# Antibody recognition of a cupin from Actinomycetes

The target is a cupin from Actinomycetes.

Target sequence: MTDIDVIAREHLSAAGSATHGRSAAMVAQDGPLRQTVLALRAGSVLGEHNAPLAASIYVLEGSVTVVSASGRLVVNENQLEIIPQERHSVEANEDSVFLLTAVTETHLDSGSSKA

Starting Fv, with heavy (HC) and light (LC) chains each numbered sequentially: VH: EVQLVESGGGLVQPGRSLRLSCTASGFTLSDFDMDWVRQAPGKGLEWVAEISRKALGGHTEYAESVKGRFTISRDDSKSIVYLQMNSLRTEDTALYYCTRPLGYSGSNKGKPVKEVWGKGTTVTVSS VL: DIQMTQSPSSVSASVGDRVTITCRASQSVFNNLNWYQQKPGKAPKLLIYKASTLESGVPSRFSGSGSGTDFTLTISSLQPEDFASYFCQQLLRTPWTFGGGTKVEME

Predicted starting complex, target first:
């Protein structure tokens, strides 16, 4: 059990001193569900990634731009957006911390193999 | 002393081509996204194109009015952004500005980045 | 694409007047809205970003308000140097569209 405000503040401070201007911690994991708090110093970039099965970005503080082949989308403080299923990157428009929620591939083995 | 200087404008006939250049100084071009914005005589502003910085893959976006005819590109080693304009039409007549947009920078590392505009270069498409 | 409709297209005003310019987006842009001033023969100058934040060096007589689809630029007491054209621009998603502009001219 963790206070997200505490984690966000700690990781914002850590990103400010980090070599690449970012700091992250996984704050929840339940099977395919993954939630990570990421902090980026202004102008820092979370490099291009493949999209997970499903994902969202919720900006806790600051402002970021999601960049993909579909274009550029700004997500500001206290806004949530679905990340499309395509390669994307995230750039910090100012010192920012956000919650990434991702669902990795679900697998039927837990339900189908027991019979 | 950040500066953007556009060149390559002129008078051309419809259907012809022209290439605009934007020379950047006072900053490392490869760290920034760059845009073209145009303004027809006595009219408003129209965003034309953007090219993302190298770290973001140099992706390009275009206004629908120019898509398929215009190509934005960059040569970071020369600190130049280009706008190749093909199949020009009379409605492309405008003053073309090169811009470095507000708040987007690969090199800012916690420091503010101001929006920068050039003085523009005039393109006139007339028969 | 997000369409930006700006009104009025022009306004005649005197020094000291309160001038209000509006901008309407075809869909919500939240607070992702810039205001620019442009004088003849000059490049646009950023006045306000994020709908209501004054850029450094911009006089306090300028203010921005609104969110979502409806935005307002207000000049509380018009000065001689404020006769110019004003543009809004949405910055939520590409294409980064502008409003059609408002010319503020001397009555």
């Amino acid at each position: 059990m963790t206070d997200i405000d505490v984690i966000a503040r700690e990781h914002l401070s850590a990103a400010g001193s980090a070599t690449h201007g970012r700091s992250a911690a996984m704050v929840a994991q339940d099977g395919p569900l993954r939630q990570t708090v990421l902090a980026l110093r202004a102008g820092s970039v979370l490099g291009e990634h493949n999209a997970p099965l499903a994902a969202s970005i919720y900006v806790l503080e600051g402002s970021v731009t999601v960049v993909s082949a579909s274009g550029r989308l700004v997500v500001n403080e206290n806004q949530l957006e679905i990340i499309p299923q395509e390669r994307h990157s995230v750039e910090a428009n100012e010192d920012s911390v956000f919650l990434l929620t991702a669902v990795t591939e679900t697998h039927l083995d837990s339900g189908s193999s027991k019979a | 002393e950040v500066q953007l200087v556009e060149s390559g404008g002129g008078l051309v006939q419809p259907g012809r081509s022209l290439r605009l250049s934007c020379t950047a100084s006072g900053f490392t071009l490869s760290d920034f996204d760059m845009d073209w914005v145009r303004q027809a005589p006595g009219k408003g502003l129209e965003w034309v194109a953007e090219i993302s910085r190298k770290a973001l893959g140099g992706h390009t976006e275009y206004a629908e009015s120019v898509k398929g005819r215009f190509t934005i590109s960059r040569d970071d080693s020369k600190s130049i952004v280009y706008l190749q304009m093909n199949s020009l039409r009379t409605e492309d007549t405008a003053l073309y500005y090169c811009t470095r947009p507000l708040g987007y920078s690969g090199s800012n590392k916690g420091k503010p980045v101001k929006e920068v505009w050039g003085k523009g270069t005039t393109v006139t498409v007339s028969s | 694409d997000i369409q930006m409709t700006q009104s009025p297209s022009s306004v005649s005003a005197s020094v000291g007047d309160r001038v209000t310019i509006t901008c309407r987006a075809s869909q919500s842009v939240f607070n992702n809205l810039n205001w620019y001033q442009q004088k003849p023969g000059k490049a646009p100058k950023l006045l306000i970003y994020k709908a209501s934040t004054l850029e450094s060096g911009v006089p306090s007589r300028f203010s921005g308000s609104g969110s979502g689809t409806d935005f307002t630029l207000t000049i509380s007491s018009l000065q001689p140097e404020d006769f110019a054209s004003y543009f809004c621009q949405q910055l939520l998603r590409t294409p980064w569209t502008f409003g059609g502009g408002t010319k503020v001219e001397m009555e």

All structures and changes in binding described here come from computation, not experiment.

## 1. HC R53Y + Y104W

HC R53Y + Y104W is predicted to weaken binding relative to the starting design. It replaces a positive charge in CDR-H2 with an aromatic ring and enlarges a ring in CDR-H3. Neither antibody can be placed reliably on the target, so contacts cannot explain the loss or assign it to either mutation.

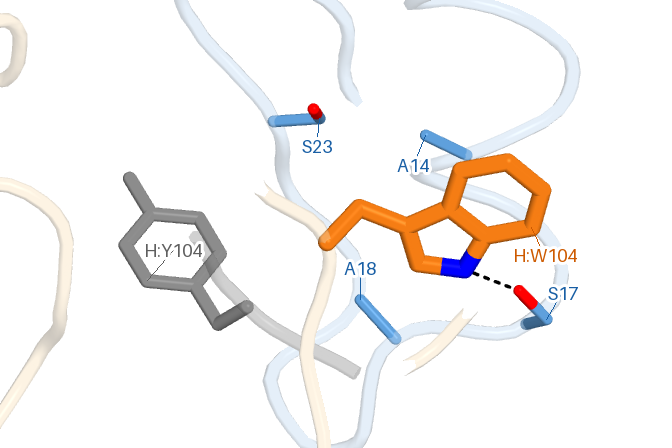
HC Y104W, with the old binder laid onto the new pose, showing the old side chain in gray, the new one in orange and target A14, S17, A18 and S23 in blue. Here and below, any dashes link polar atoms that lie close in one sampled model; some don't hold up in repeat predictions, and the text doesn't count them.

## 2. LC R93S

LC R93S scores below the starting design. A long, cationic side chain in CDR-L3 gives way to a short, neutral one. The binding geometry is uncertain with either residue, which leaves the cause open.

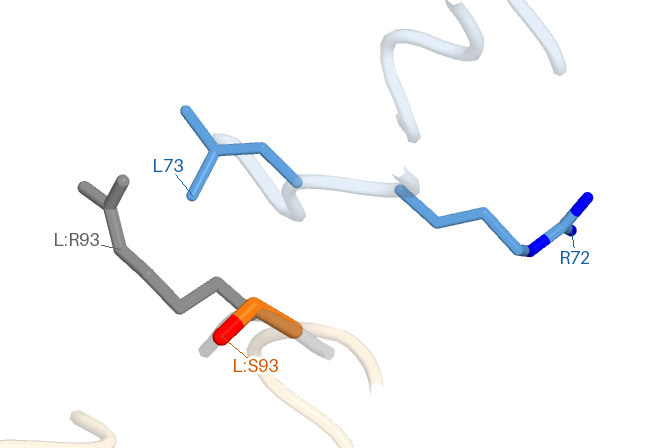
LC R93S beside target R72 and L73.

## 3. HC L56I + LC T94Y

HC L56I + LC T94Y is expected to reduce affinity. The first mutation moves an aliphatic branch closer to the CDR-H2 backbone, and the second puts a large ring in CDR-L3. No dependable complex emerges, and their effects cannot be separated.

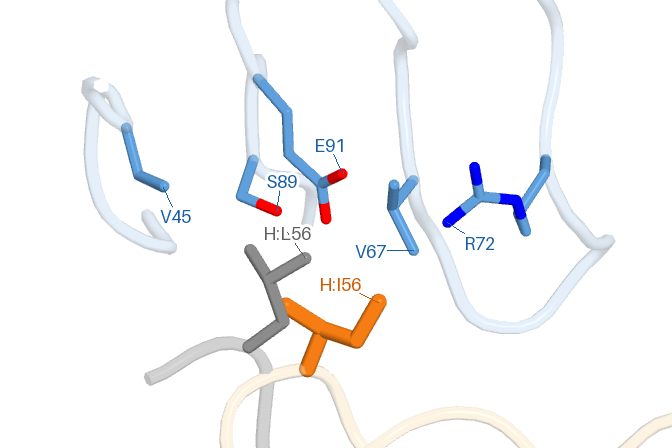
HC L56I with target V45, V67, R72, S89 and E91.

## 4. LC T94R

With LC T94R, predicted binding is weaker than for the starting design. Arginine adds length and a positive charge next to LC R93, and it removes a β-branched residue that may help shape CDR-L3. The model is too uncertain to show which change matters.

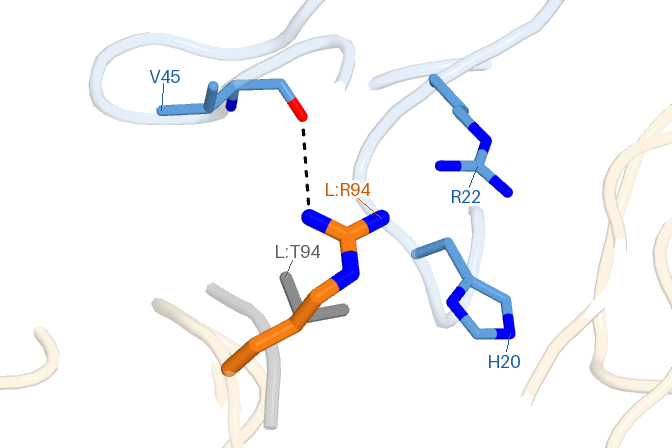
LC T94R near target H20, R22 and V45, with the old binder laid onto the new pose.

## 5. LC L92W

LC L92W is predicted to be deleterious. This CDR-L3 position stays largely hydrophobic but becomes bulkier and more rigid. The antibody's placement remains unsettled, so no particular contact can be blamed.

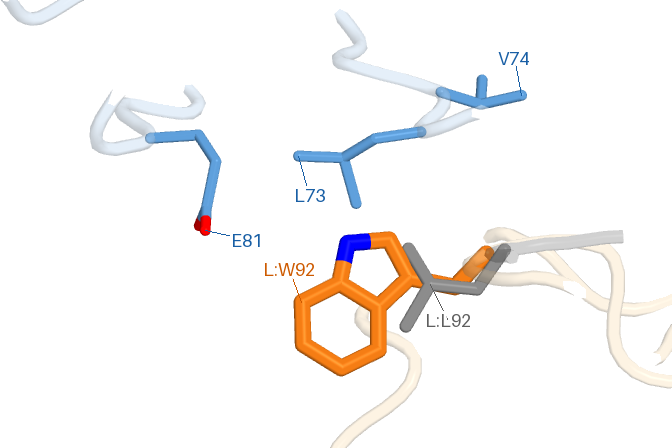
LC L92W with target L73, V74 and E81.

## 6. HC K109R + LC T94V

HC K109R + LC T94V scores below the starting design. Both mutations are conservative: CDR-H3 keeps its charge, and the CDR-L3 side chain keeps its shape while trading a hydroxyl for a methyl group. Either could be responsible, and there are no trustworthy contacts to decide between them.

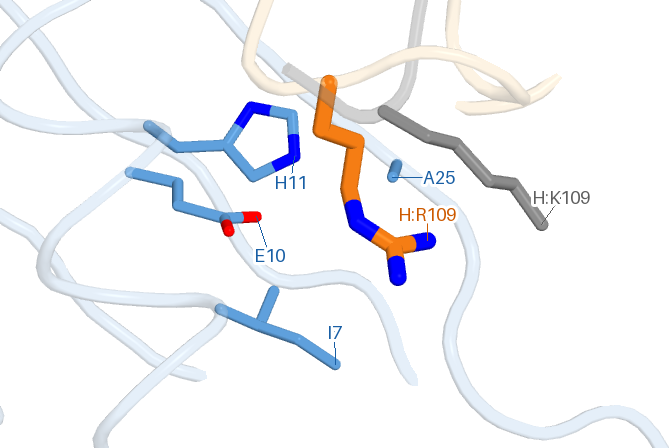
HC K109R near target I7, E10, H11 and A25, with the old binder superposed on the new pose.

## 7. HC R53K + LC T94V

HC R53K + LC T94V is predicted to weaken binding. Lysine preserves the CDR-H2 charge but lacks arginine's broad hydrogen-bonding group. LC T94V is shared with the previous candidate, which makes it a suspect, but it is not tested alone and the interface is again unresolved.

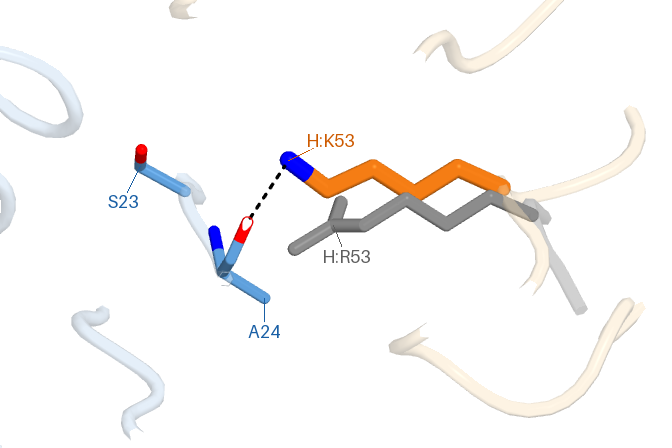
HC R53K near target S23 and A24, with the old binder laid onto the new pose.

## 8. LC T94F

LC T94F is expected to reduce affinity, leaving the starting sequence as the best design so far. Candidates with tyrosine, arginine, valine or phenylalanine at this CDR-L3 position have all fallen short, although only arginine and phenylalanine are tested in isolation. The pattern suggests a preference for small, polar threonine, without a reliable structure to explain it.

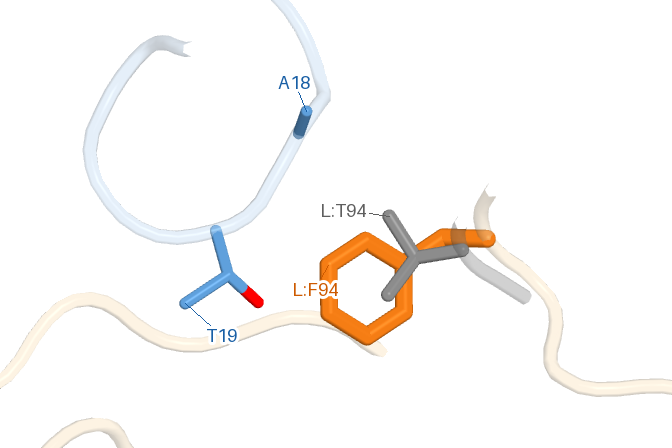
LC T94F near target A18 and T19, with the old binder superposed on the new pose.

## 9. LC L92Q

LC L92Q is predicted to strengthen binding greatly, and this candidate becomes the best design so far. The antibody now takes up a well-defined position on the target. The backbone of LC Q92 hydrogen-bonds to that of target V74, while its side chain bonds to the V74 backbone and to target N76.

Both target residues lie in a β-strand. An exposed strand edge offers polar backbone groups even where its side chains are hydrophobic. Glutamine's amide can both donate and accept hydrogen bonds, whereas leucine does neither and tryptophan offers only a donor on a bulky ring. This match plausibly anchors CDR-L3.

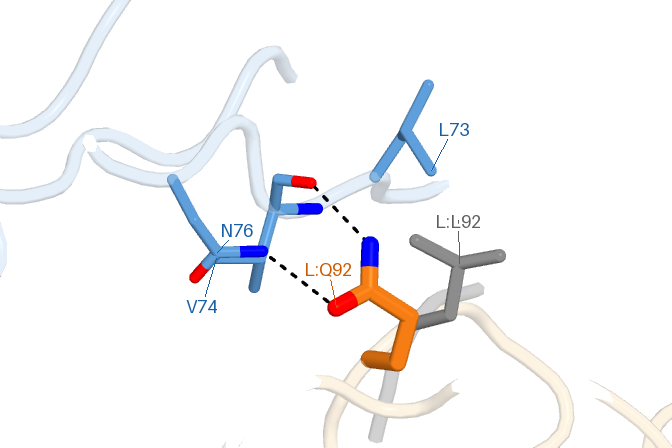
LC L92Q beside target L73, V74 and N76.

## 10. HC L56D + LC Q92K

HC L56D + LC Q92K scores far below the best design so far, and the complex loses its defined geometry. Before mutation, HC L56 in CDR-H2 rests against target V45, V67 and E91, with its backbone hydrogen-bonded to target S89. Aspartate would bring a negative charge to these valines and close to the glutamate.

Lysine at LC 92, meanwhile, removes the amide that engages target V74 and N76. Both mutations are chemically plausible causes, and neither is kept.

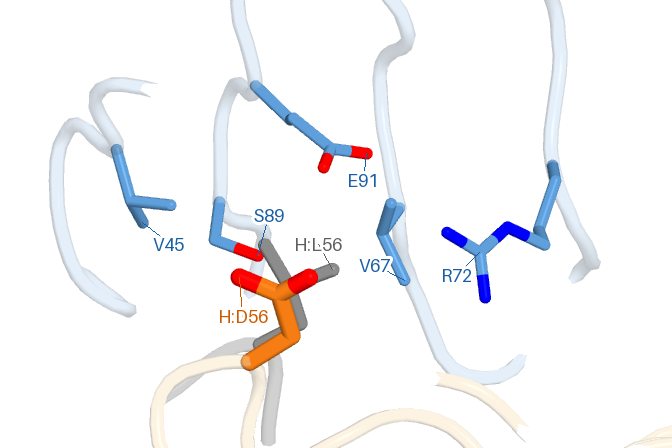
HC L56D with target V45, V67, R72, S89 and E91, the variant laid onto the earlier design's pose.

## 11. HC K54L

HC K54L is predicted to be roughly neutral and is not carried forward. Neither lysine nor leucine at this CDR-H2 position makes lasting contact with the target, which probably explains the tolerance. Elsewhere, HC K109 loses its packing against target R41, at no evident net cost.

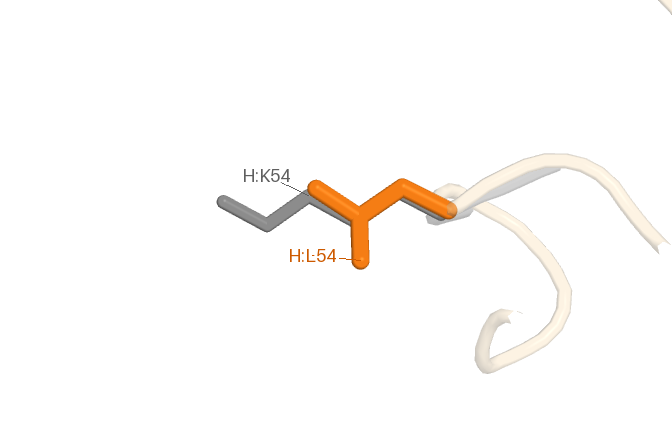
HC K54L, with no target residue near enough to draw.

## 12. HC N108G

HC N108G is expected to enhance affinity and joins LC L92Q in the best design so far. The CDR-H3 asparagine has no persistent partner on the target, whereas the glycine backbone hydrogen-bonds to target S44. A hydrogen bond also appears between HC S52 and target R72.

Lacking a side chain, glycine may let the loop bend more freely or approach more closely, bringing its backbone within reach of the target.

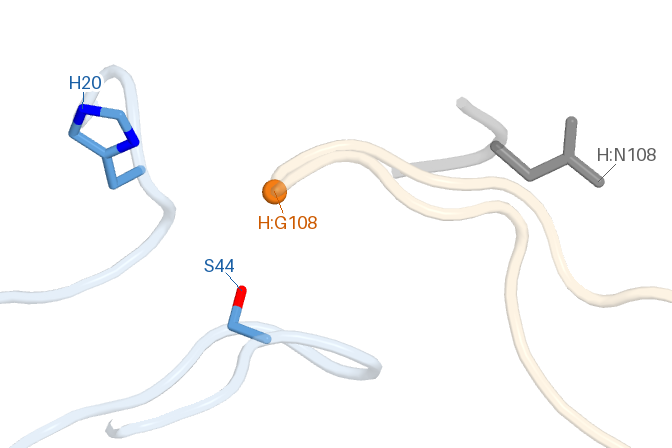
HC N108G near target H20 and S44, with the old binder laid onto the new pose.

## 13. HC S52G + Y104F

Predicted binding is stronger with HC S52G + Y104F, and both mutations are retained. In CDR-H2, glycine gives up the serine's hydrogen bond to target R72 and only grazes that residue. In CDR-H3, phenylalanine preserves the ring's contact with target A42 and G43. It also lies against target N93, whose backbone the tyrosine had hydrogen-bonded.

The candidate thus improves while shedding hydrogen bonds. A hydroxyl at an interface must give up water, and its new bond may not repay that cost. Closer ring packing or a more relaxed CDR-H2 could also contribute, and neither mutation can be credited alone.

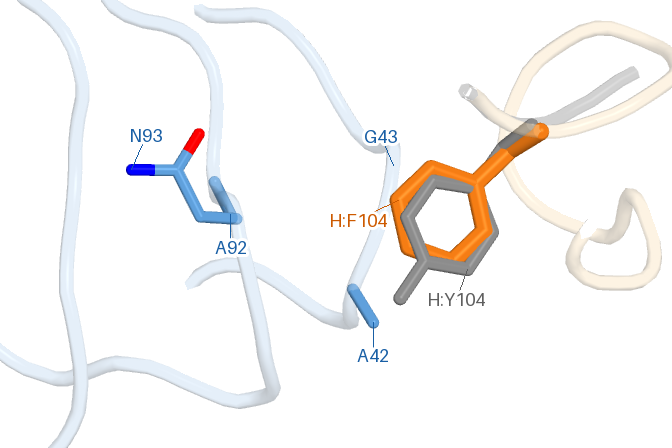
HC Y104F with target A42, G43, A92 and N93.

## 14. LC K50L

LC K50L is predicted to be strongly deleterious and is discarded. The CDR-L2 lysine forms a salt bridge with target E94, while leucine finds no stable contact. New packing between LC F30 and target Q79 does not make up the loss.

The same substitution has little predicted effect at HC 54, where lysine has no target partner. The contrast suggests that the value of LC K50 lies in its specific charge pairing.

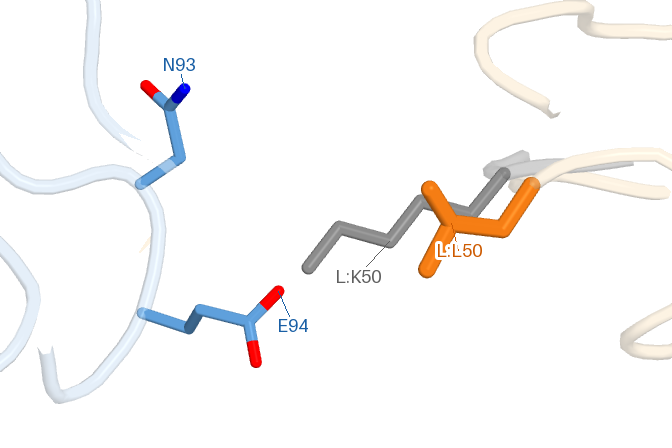
LC K50L beside target N93 and E94.

## 15. LC Q92M

LC Q92M is expected to reduce affinity, so glutamine stays. Methionine maintains the backbone pairing with target V74 but loses the side-chain hydrogen bonds to V74 and N76. Because the two residues are similar in length and flexibility, the comparison points to the amide as the useful feature, consistent with the results for leucine and tryptophan.

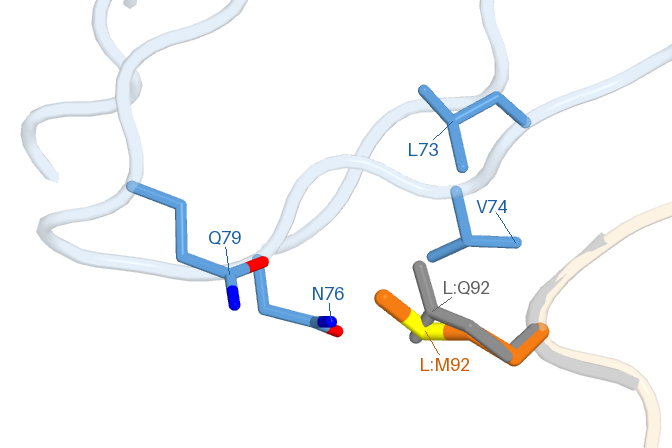
LC Q92M with target L73, V74, N76 and Q79.

## 16. HC G108S

HC G108S scores about level with the best design so far and is not adopted. The glycine backbone, which at this stage bonds to target R41 instead of S44, gives way to a serine with no sustained contact. That hydrogen bond therefore seems dispensable. Small size may be what favors glycine and serine over asparagine in this part of CDR-H3, although the contacts do not establish it.

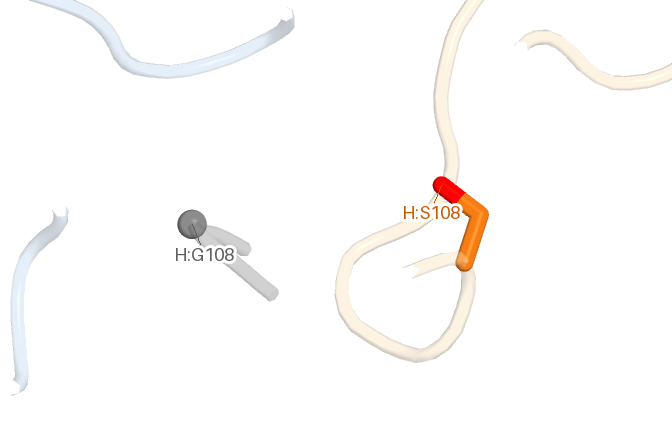
HC G108S, with the old binder laid onto the new pose and no target residue near enough to draw.

## The final design and what the target favors

The best design overall is candidate 13, carrying HC S52G + Y104F + N108G and LC L92Q. Its predicted binding is far stronger than that of the starting design, and its interface is modelled with confidence.

Final sequence: VH: EVQLVESGGGLVQPGRSLRLSCTASGFTLSDFDMDWVRQAPGKGLEWVAEIGRKALGGHTEYAESVKGRFTISRDDSKSIVYLQMNSLRTEDTALYYCTRPLGFSGSGKGKPVKEVWGKGTTVTVSS VL: DIQMTQSPSSVSASVGDRVTITCRASQSVFNNLNWYQQKPGKAPKLLIYKASTLESGVPSRFSGSGSGTDFTLTISSLQPEDFASYFCQQLQRTPWTFGGGTKVEME

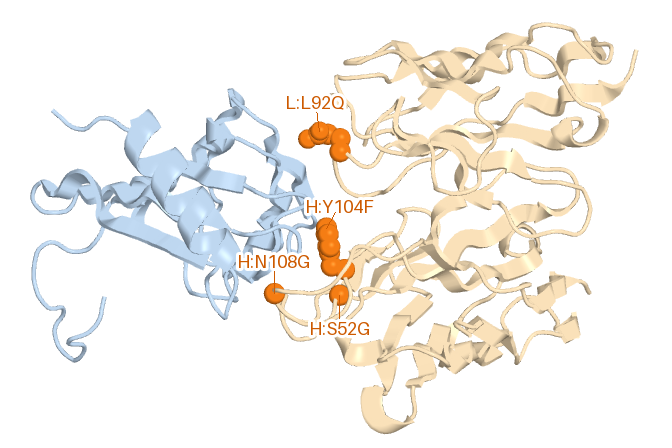
The final complex, with the target in pale blue, the binder in pale orange and side chains that differ from the start as orange spheres.

The predictions favor a CDR-L3 that hydrogen-bonds along the target strand from R72 to N76. Glutamine at LC 92 has the clearest support. Threonine suits LC 94, where both backbone and side chain bond to the backbone of target R72, a possible reason why its replacements fare poorly. Alongside them, LC R93 lies against target L73, and LC F30 and N32 engage target N76.

Complementary charges accompany this strand pairing. The modelled interface strongly favors lysine over leucine at LC 50, opposite target E94. HC R53 forms a salt bridge with target E91, while HC D33 and E50 pair with target R72, which also rests against LC W96. The roles of HC D33, HC E50 and LC W96 are inferred from structure alone.

Elsewhere, the predictions favor leucine at HC 56 against target V45 and V67, a small residue at HC 108, and phenylalanine at HC 104 over target A42, G43 and N93, together with glycine at HC 52. They argue against removing the LC 92 amide, breaking the LC K50 salt bridge, enlarging LC T94 or shortening LC R93 to serine. Less certainly, they also disfavor a negative charge at HC 56.